Researcher: The target is a phage tail assembly protein: MSVTLTTPIKRGNIEVTTIAISNTIKQAGSLRGLRLVDVLNFDYDAVSTLLTRVTAPALTAADIAGLDTGDFVALIEEITPFLTKAAPSVPNVAETGSK

The starting minibinder is: SREEIERVAEEVAYYLKKFLFLVRFDMKRRGPLPEISREVDEIRREGKFPSPERVERLLKRVLKVSRDPSLKRELVKTYRRYRRAYRELRRLLS

The predicted pose of the binder on its target:
Amino acid sequence: MSVTLTTPIKRGNIEVTTIAISNTIKQAGSLRGLRLVDVLNFDYDAVSTLLTRVTAPALTAADIAGLDTGDFVALIEEITPFLTKAAPSVPNVAETGSK
Amino acid sequence: SREEIERVAEEVAYYLKKFLFLVRFDMKRRGPLPEISREVDEIRREGKFPSPERVERLLKRVLKVSRDPSLKRELVKTYRRYRRAYRELRRLLS
């Protein structure tokens, strides 16, 4: 799975236009030091950290902070299916979107 | 059915979390605005799904100050999805 950036990332003379999600997202180690609940609740630091680990070419925190908002959302949406499959059926979370 | 209610409630929760995330994302990049921060914090503390009208008011405040067109488009899209899911949930609970 990959995302074509609407606003390329500039790295000197190189423009990064396509970001792939690597197979490491399928490994539990990609979540080391992170809580899955924080990623699924869109905690910025958790999502940003995860993206630095699972993107190819690897994005830095600075790259992520500078992304076009639509591109950032697209990346989040690319990784979300892998994470919900890793934590299938969390029925109590749906009812507690309020607390 | 209970299963349908739970599924729609998950959808409502998802779009609310995404909407509030986008608002906070804009503030992180541009500096916080107290009135917007307060409303986000209040919504998160209240422990229930805010009405679409309340979310629309927050949307309008962010649209006035944000200078990020992509964020504005994502916010509007996310609000519309929240509103649709919220109304469906209310219908199922009526």

Modeller: Every structure here is predicted, and every verdict on binding is computed from those structures rather than measured.

Researcher: Is Arg24Gln in the binder worth making?

Modeller: Probably, yes. A gain in binding is predicted. The starting design has no reliable placement on the target, but this variant does. Gln24, in helix 1, lies against the target's Tyr44 and hydrogen-bonds to its backbone. A shorter, neutral amide may fit there better than arginine. The mutation is carried forward.

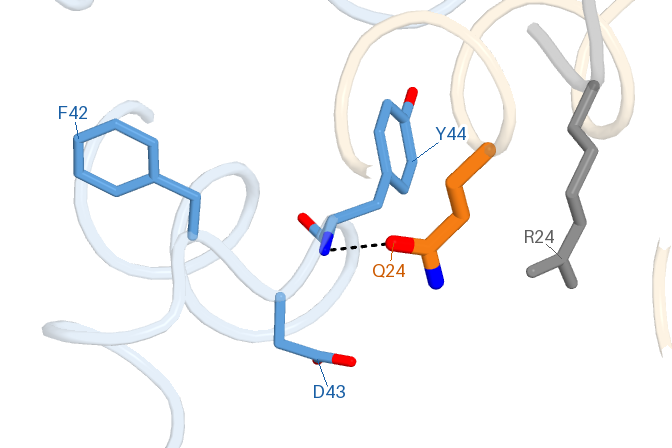
Arg24Gln with the target's Phe42, Asp43 and Tyr44, showing the old side chain in gray, the new in orange and target residues in blue. Only one of the repeated predictions is pictured each time, with dashes for its possible hydrogen bonds; some don't hold up in repeat predictions, and the text doesn't count them.

Researcher: Is the Lys17Asn variant predicted to bind better than the best design so far?

Modeller: No, it is predicted to be worse. Lys17, in helix 1, hydrogen-bonds to the backbone of the target's Leu40 and rests against Leu40, Asn41 and Phe42. With asparagine, which is probably too short to do the same, the docking becomes uncertain. Lysine stays.

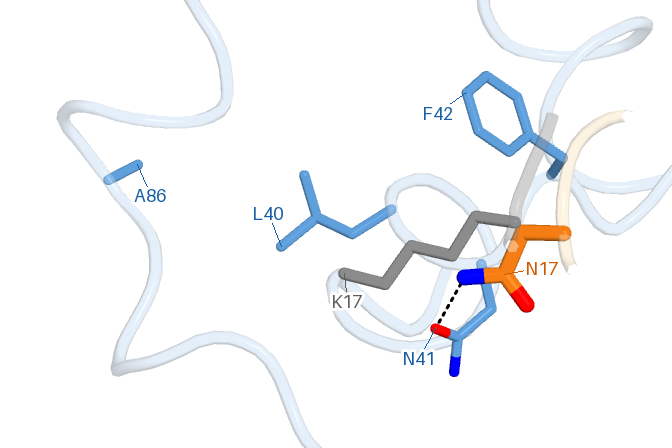
Lys17Asn with the target's Leu40, Asn41, Phe42 and Ala86.

Researcher: Would you expect Ser70Glu to loosen the binder's hold?

Modeller: No, the modelled hold tightens. Ser70, in helix 4, only grazes the target's Asp68, Thr69 and Gly70. Glutamate puts a negative charge near that Asp68, normally unfavorable, so the local contact doesn't explain the gain. New hydrogen bonds elsewhere may contribute: binder Gln24 to target Asp43, and binder Arg44 to the backbone of target Asn41. Glu70 is kept alongside Gln24.

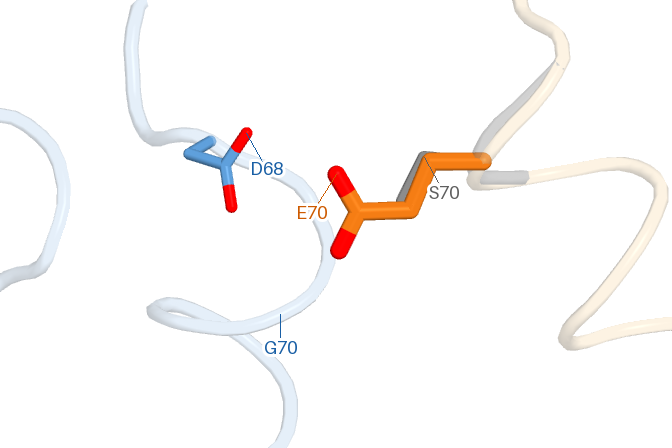
Ser70Glu with the target's Asp68 and Gly70, the old binder laid onto the new pose.

Researcher: What is the effect of Lys17Tyr on binding?

Modeller: Negative, and strongly so in the prediction. Lysine's hydrogen bond to the target's Leu40 backbone and its contact with Asn41 and Phe42 give way to a complex with no dependable arrangement. A rigid ring presumably cannot follow the path of a flexible chain. The mutation is dropped.

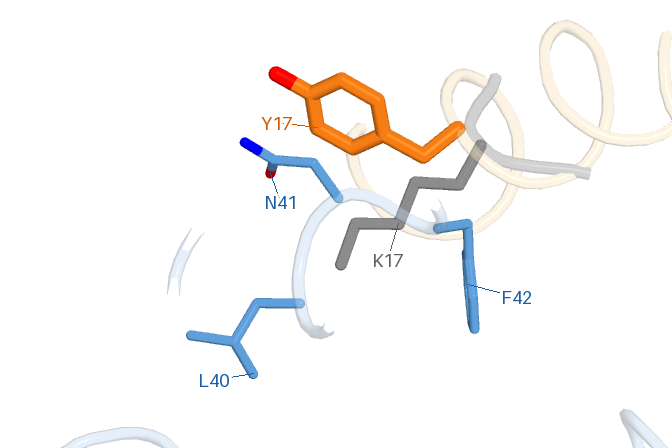
Lys17Tyr with the target's Leu40, Asn41 and Phe42.

Researcher: If the Lys18Asn variant were made, would it lose grip?

Modeller: Yes, its grip is expected to loosen greatly. Lys18, in helix 1, leans on the target's Val73 and forms a salt bridge with Glu77. Asparagine has neither the charge nor the long hydrocarbon stem, which may be why the variant finds no clear position. Lys18 remains.

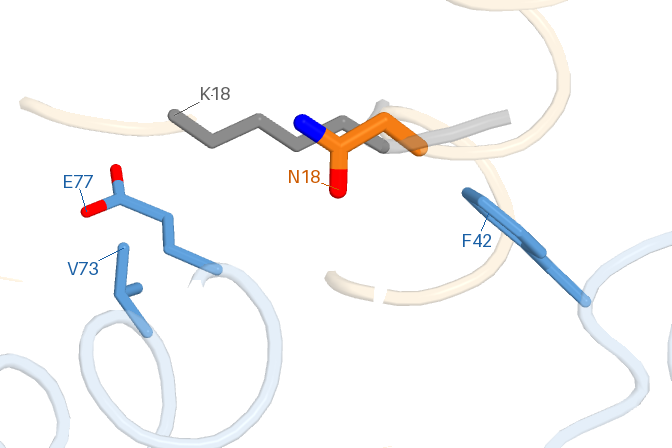
Lys18Asn with the target's Phe42, Val73 and Glu77.

Researcher: This round brings Arg2Gln. Is it worthwhile?

Modeller: Not for binding; little change is expected. Position 2 is at the start of the binder's helix 1, and neither side chain keeps up a contact with the target, so the charge there seems to matter little. The best design so far is unchanged.

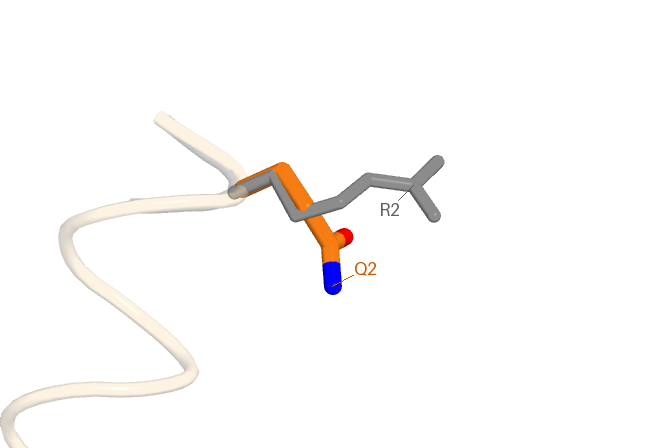
Arg2Gln, the old binder laid onto the new pose, with no target residue close enough to draw.

Researcher: Does Gln24Trp make the better binder?

Modeller: No, it is predicted to be far worse. Gln24 hydrogen-bonds to the target's Asp43 and to the backbone of Tyr44, while nestling against that tyrosine. Tryptophan leaves the placement unresolved, as arginine does in the starting design. Both are larger and lack glutamine's acceptor oxygen, suggesting that this spot suits a modestly sized amide. Gln24 stays.

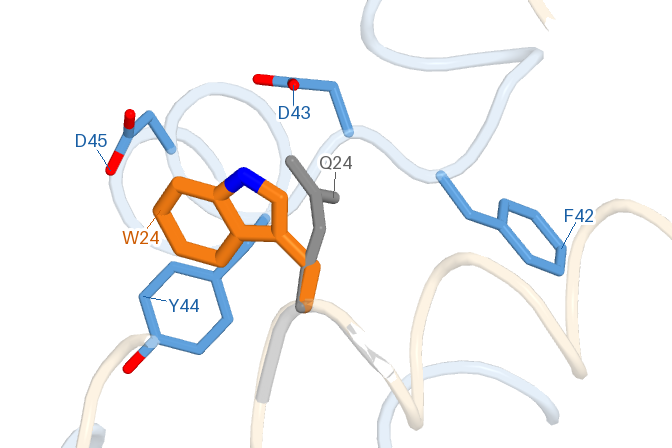
Gln24Trp with the target's Phe42, Asp43, Tyr44 and Asp45, the variant laid onto the earlier design's pose.

Researcher: Would Phe25Val weaken the hold on the target?

Modeller: No, the computed hold is about the same. Phe25, in helix 1, touches the target's Tyr44, Thr69 and Phe72. Valine gives up Thr69 but still meets the aromatic rings, so a smaller hydrophobic group appears sufficient. Elsewhere, binder Arg29 gains a hydrogen bond to the target's Leu67 backbone, while binder Gln24 loses its bond to Asp43, and these may offset each other. Phenylalanine is retained.

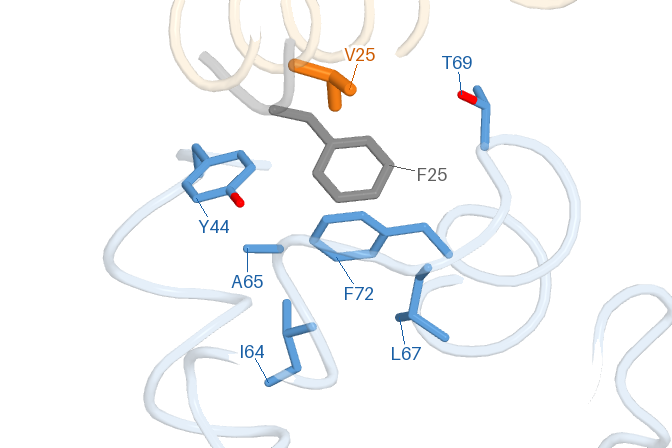
Phe25Val with the target's Tyr44, Ile64, Ala65, Leu67, Thr69 and Phe72.

Researcher: Briefly, what effect does Lys28Tyr have on binding?

Modeller: A sharply negative one, as modelled. Lys28, further along helix 1, lies against the target's Tyr44 and makes a salt bridge with Asp45. Tyrosine cannot supply that positive charge, a likely reason that no convincing complex emerges. Lys28 is kept.

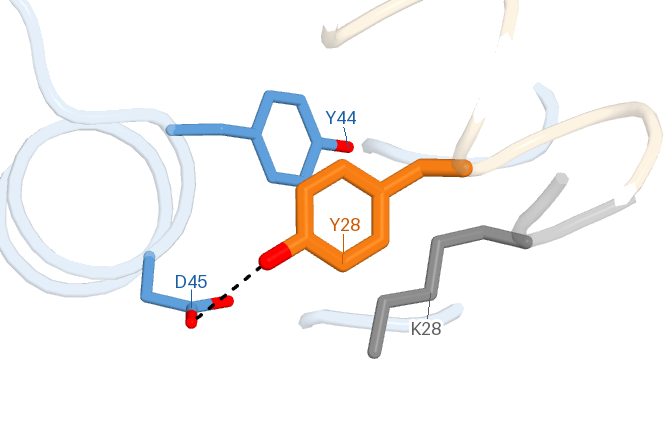
Lys28Tyr with the target's Tyr44 and Asp45.

Researcher: Would a binder carrying Arg29Gly lose its grip?

Modeller: Yes, a large loss is predicted. Arg29, in helix 1, hydrogen-bonds to the target's Thr69, whereas the glycine variant cannot be placed with confidence. Glycine removes the side chain and also tends to destabilize helices, and either effect could be responsible. The mutation is set aside.

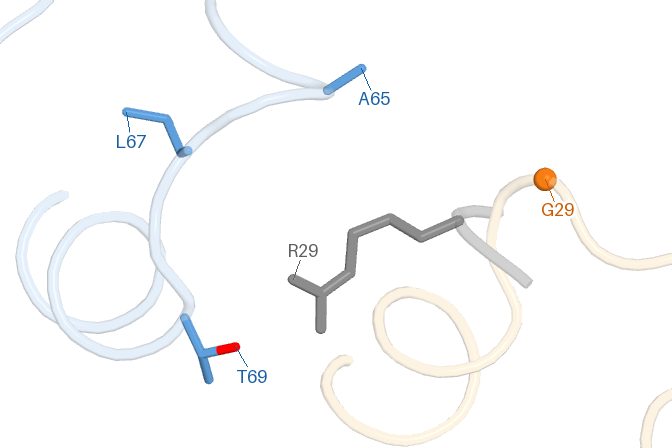
Arg29Gly with the target's Ala65, Leu67 and Thr69, the variant laid onto the earlier design's pose.

Researcher: What about Lys17Phe? Is that worth having?

Modeller: Probably not; binding is predicted to fall steeply. Phenylalanine's ring cannot replace lysine's hydrogen bond to the target's Leu40 backbone, and the docking becomes uncertain despite the nearby ring of target Phe42. Taken with asparagine and tyrosine, this suggests that position 17 needs a long, flexible chain ending in a hydrogen-bond donor. Lysine stays again.

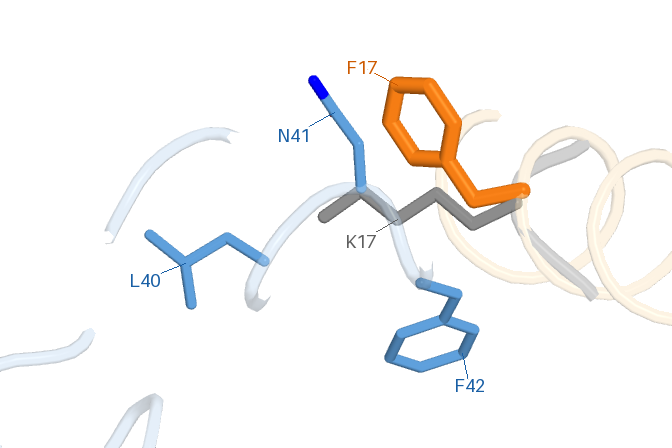
Lys17Phe with the target's Leu40, Asn41 and Phe42, the variant laid onto the earlier design's pose.

Researcher: Is Leu71Glu predicted to improve on the best design so far?

Modeller: No, it is predicted to bind much worse. Leu71, in helix 4, sits against the target's Thr69, and with glutamate the binder has no settled position. Trading a nonpolar contact for a charge may be costly, especially next to the binder's already negative Glu70. Leucine remains.

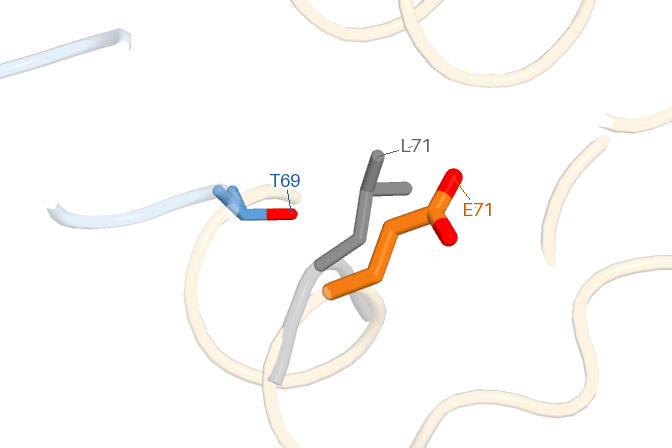
Leu71Glu with the target's Thr69, the variant laid onto the earlier design's pose.

Researcher: Do you expect the hold to slacken with Leu22Ile?

Modeller: Yes, it loosens in the prediction. Leu22, in helix 1, just brushes the target's Thr69 and Val73, and isoleucine makes no lasting contact. Binder Phe21 picks up target Val47, but binder Lys18 leaves Val73, and the target's Asp43 loses its hydrogen bond with binder Gln24 and its salt bridge with binder Arg44. Branching close to the backbone may shift how the helix sits. Leu22 is kept.

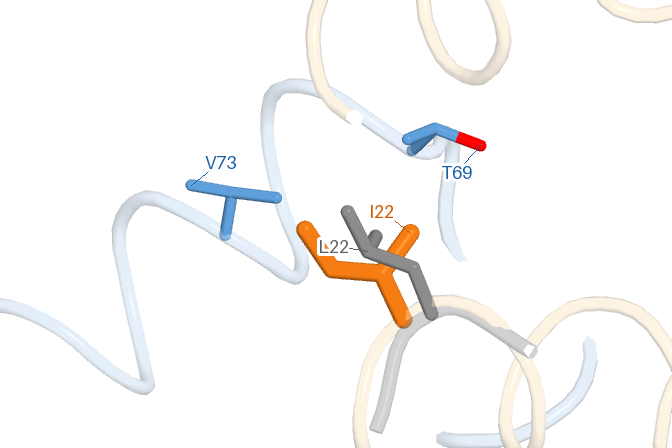
Leu22Ile with the target's Thr69 and Val73.

Researcher: How would you sum up the effect of Glu6Asp?

Modeller: Negative, by a wide computed margin. Glu6, early in helix 1, has no persistent contact with the target, yet the aspartate variant lacks a reliable binding position. The contacts don't explain this. Aspartate is less favorable in helices, though that is only a possible cause. Glutamate stays.

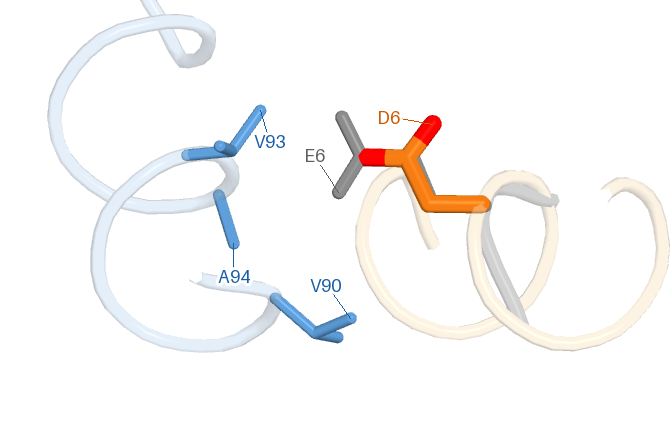
Glu6Asp with the target's Val90, Val93 and Ala94, the variant laid onto the earlier design's pose.

Researcher: If Phe21Ile were made, would the binder's grip suffer?

Modeller: No, its grip is predicted to tighten greatly. Phe21, in helix 1, meets the target's Tyr44, Phe72 and Ile76. Isoleucine keeps Tyr44 and Phe72 and exchanges Ile76 for Phe42 and Val47. Binder Leu22 now reaches target Phe72, and binder Phe25 and Arg29 reach target Ala65, although binder Tyr14 loses its hydrogen bond to target Glu77. The more compact side chain may let the helix settle closer into this hydrophobic patch. Ile21 is carried forward.

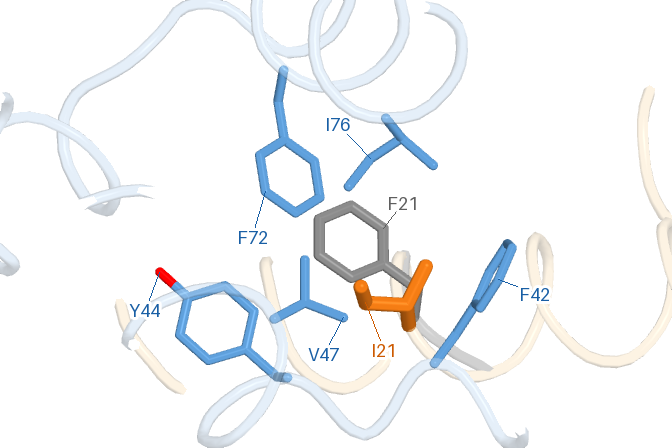
Phe21Ile with the target's Phe42, Tyr44, Val47, Phe72 and Ile76, the old binder laid onto the new pose.

Researcher: Is Glu74Val worth adding to that?

Modeller: Not for binding, which is expected to stay about level. Glu74, in helix 4, rests on the target's Thr69 and Val73, while valine touches only Thr69. The glutamate makes no salt bridge with the target, which may be why its charge is dispensable. The mutation is not adopted.

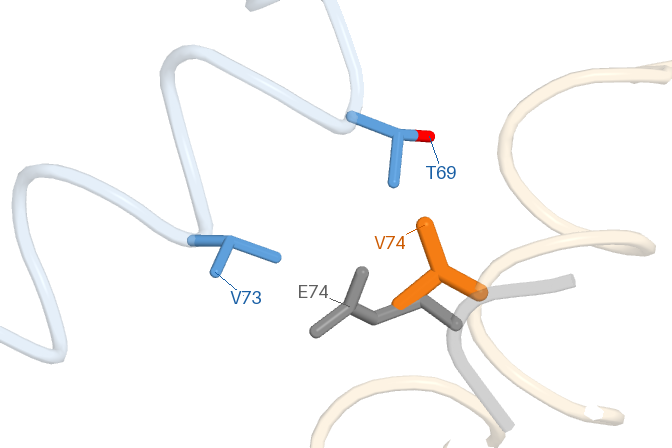
Glu74Val with the target's Thr69 and Val73.

Researcher: Which design comes out best overall?

Modeller: Arg24Gln/Ser70Glu/Phe21Ile, which has a confidently modelled interface and is predicted to bind far better than the start. Its sequence is: SREEIERVAEEVAYYLKKFLILVQFDMKRRGPLPEISREVDEIRREGKFPSPERVERLLKRVLKVSRDPELKRELVKTYRRYRRAYRELRRLLS

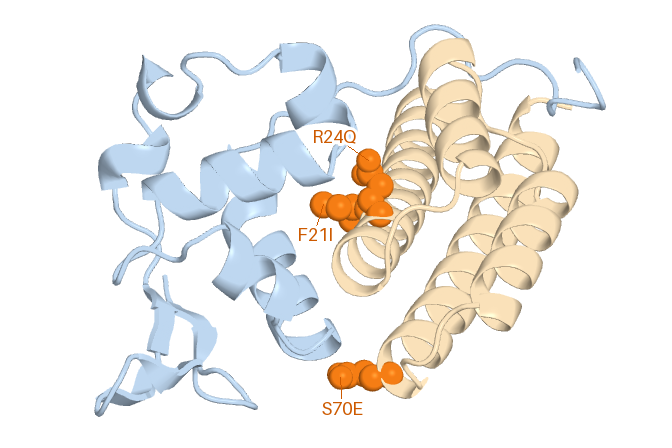
The whole final complex, with the target pale blue, the binder pale orange and the side chains changed by Arg24Gln/Ser70Glu/Phe21Ile as orange spheres.

Researcher: So what does this target want from a binder?

Modeller: The predictions favor a helix that lays hydrophobic side chains across the target's Phe42, Tyr44, Val47 and Phe72. On the binder, that means isoleucine over phenylalanine at 21 and, as compared before that change, leucine over isoleucine at 22 and either phenylalanine or valine at 25.

Around that core they favor polar side chains with the reach to meet their partners: binder Lys17 for the target's Leu40 backbone, Gln24 for its Asp43 and Tyr44 backbone, and positive Lys28 and Arg44 for its Asp45 and Asp43, respectively. Binder Lys18 and Arg29 are also worth keeping, and end up against target Val73 and Ala65. From helix 4, Leu71 and Glu70 meet the target's Thr69, and in the final design Glu70 hydrogen-bonds to its Gly70 backbone. Binder positions 2 and 74 tolerate the mutations tried.

The predictions argue against aromatic rings at binder positions 17, 24 and 28, asparagine at 17 or 18, glycine at 29 and a negative charge at 71. They also disfavor aspartate at 6, so even a conservative mutation at a position with no steady target contact cannot be assumed harmless.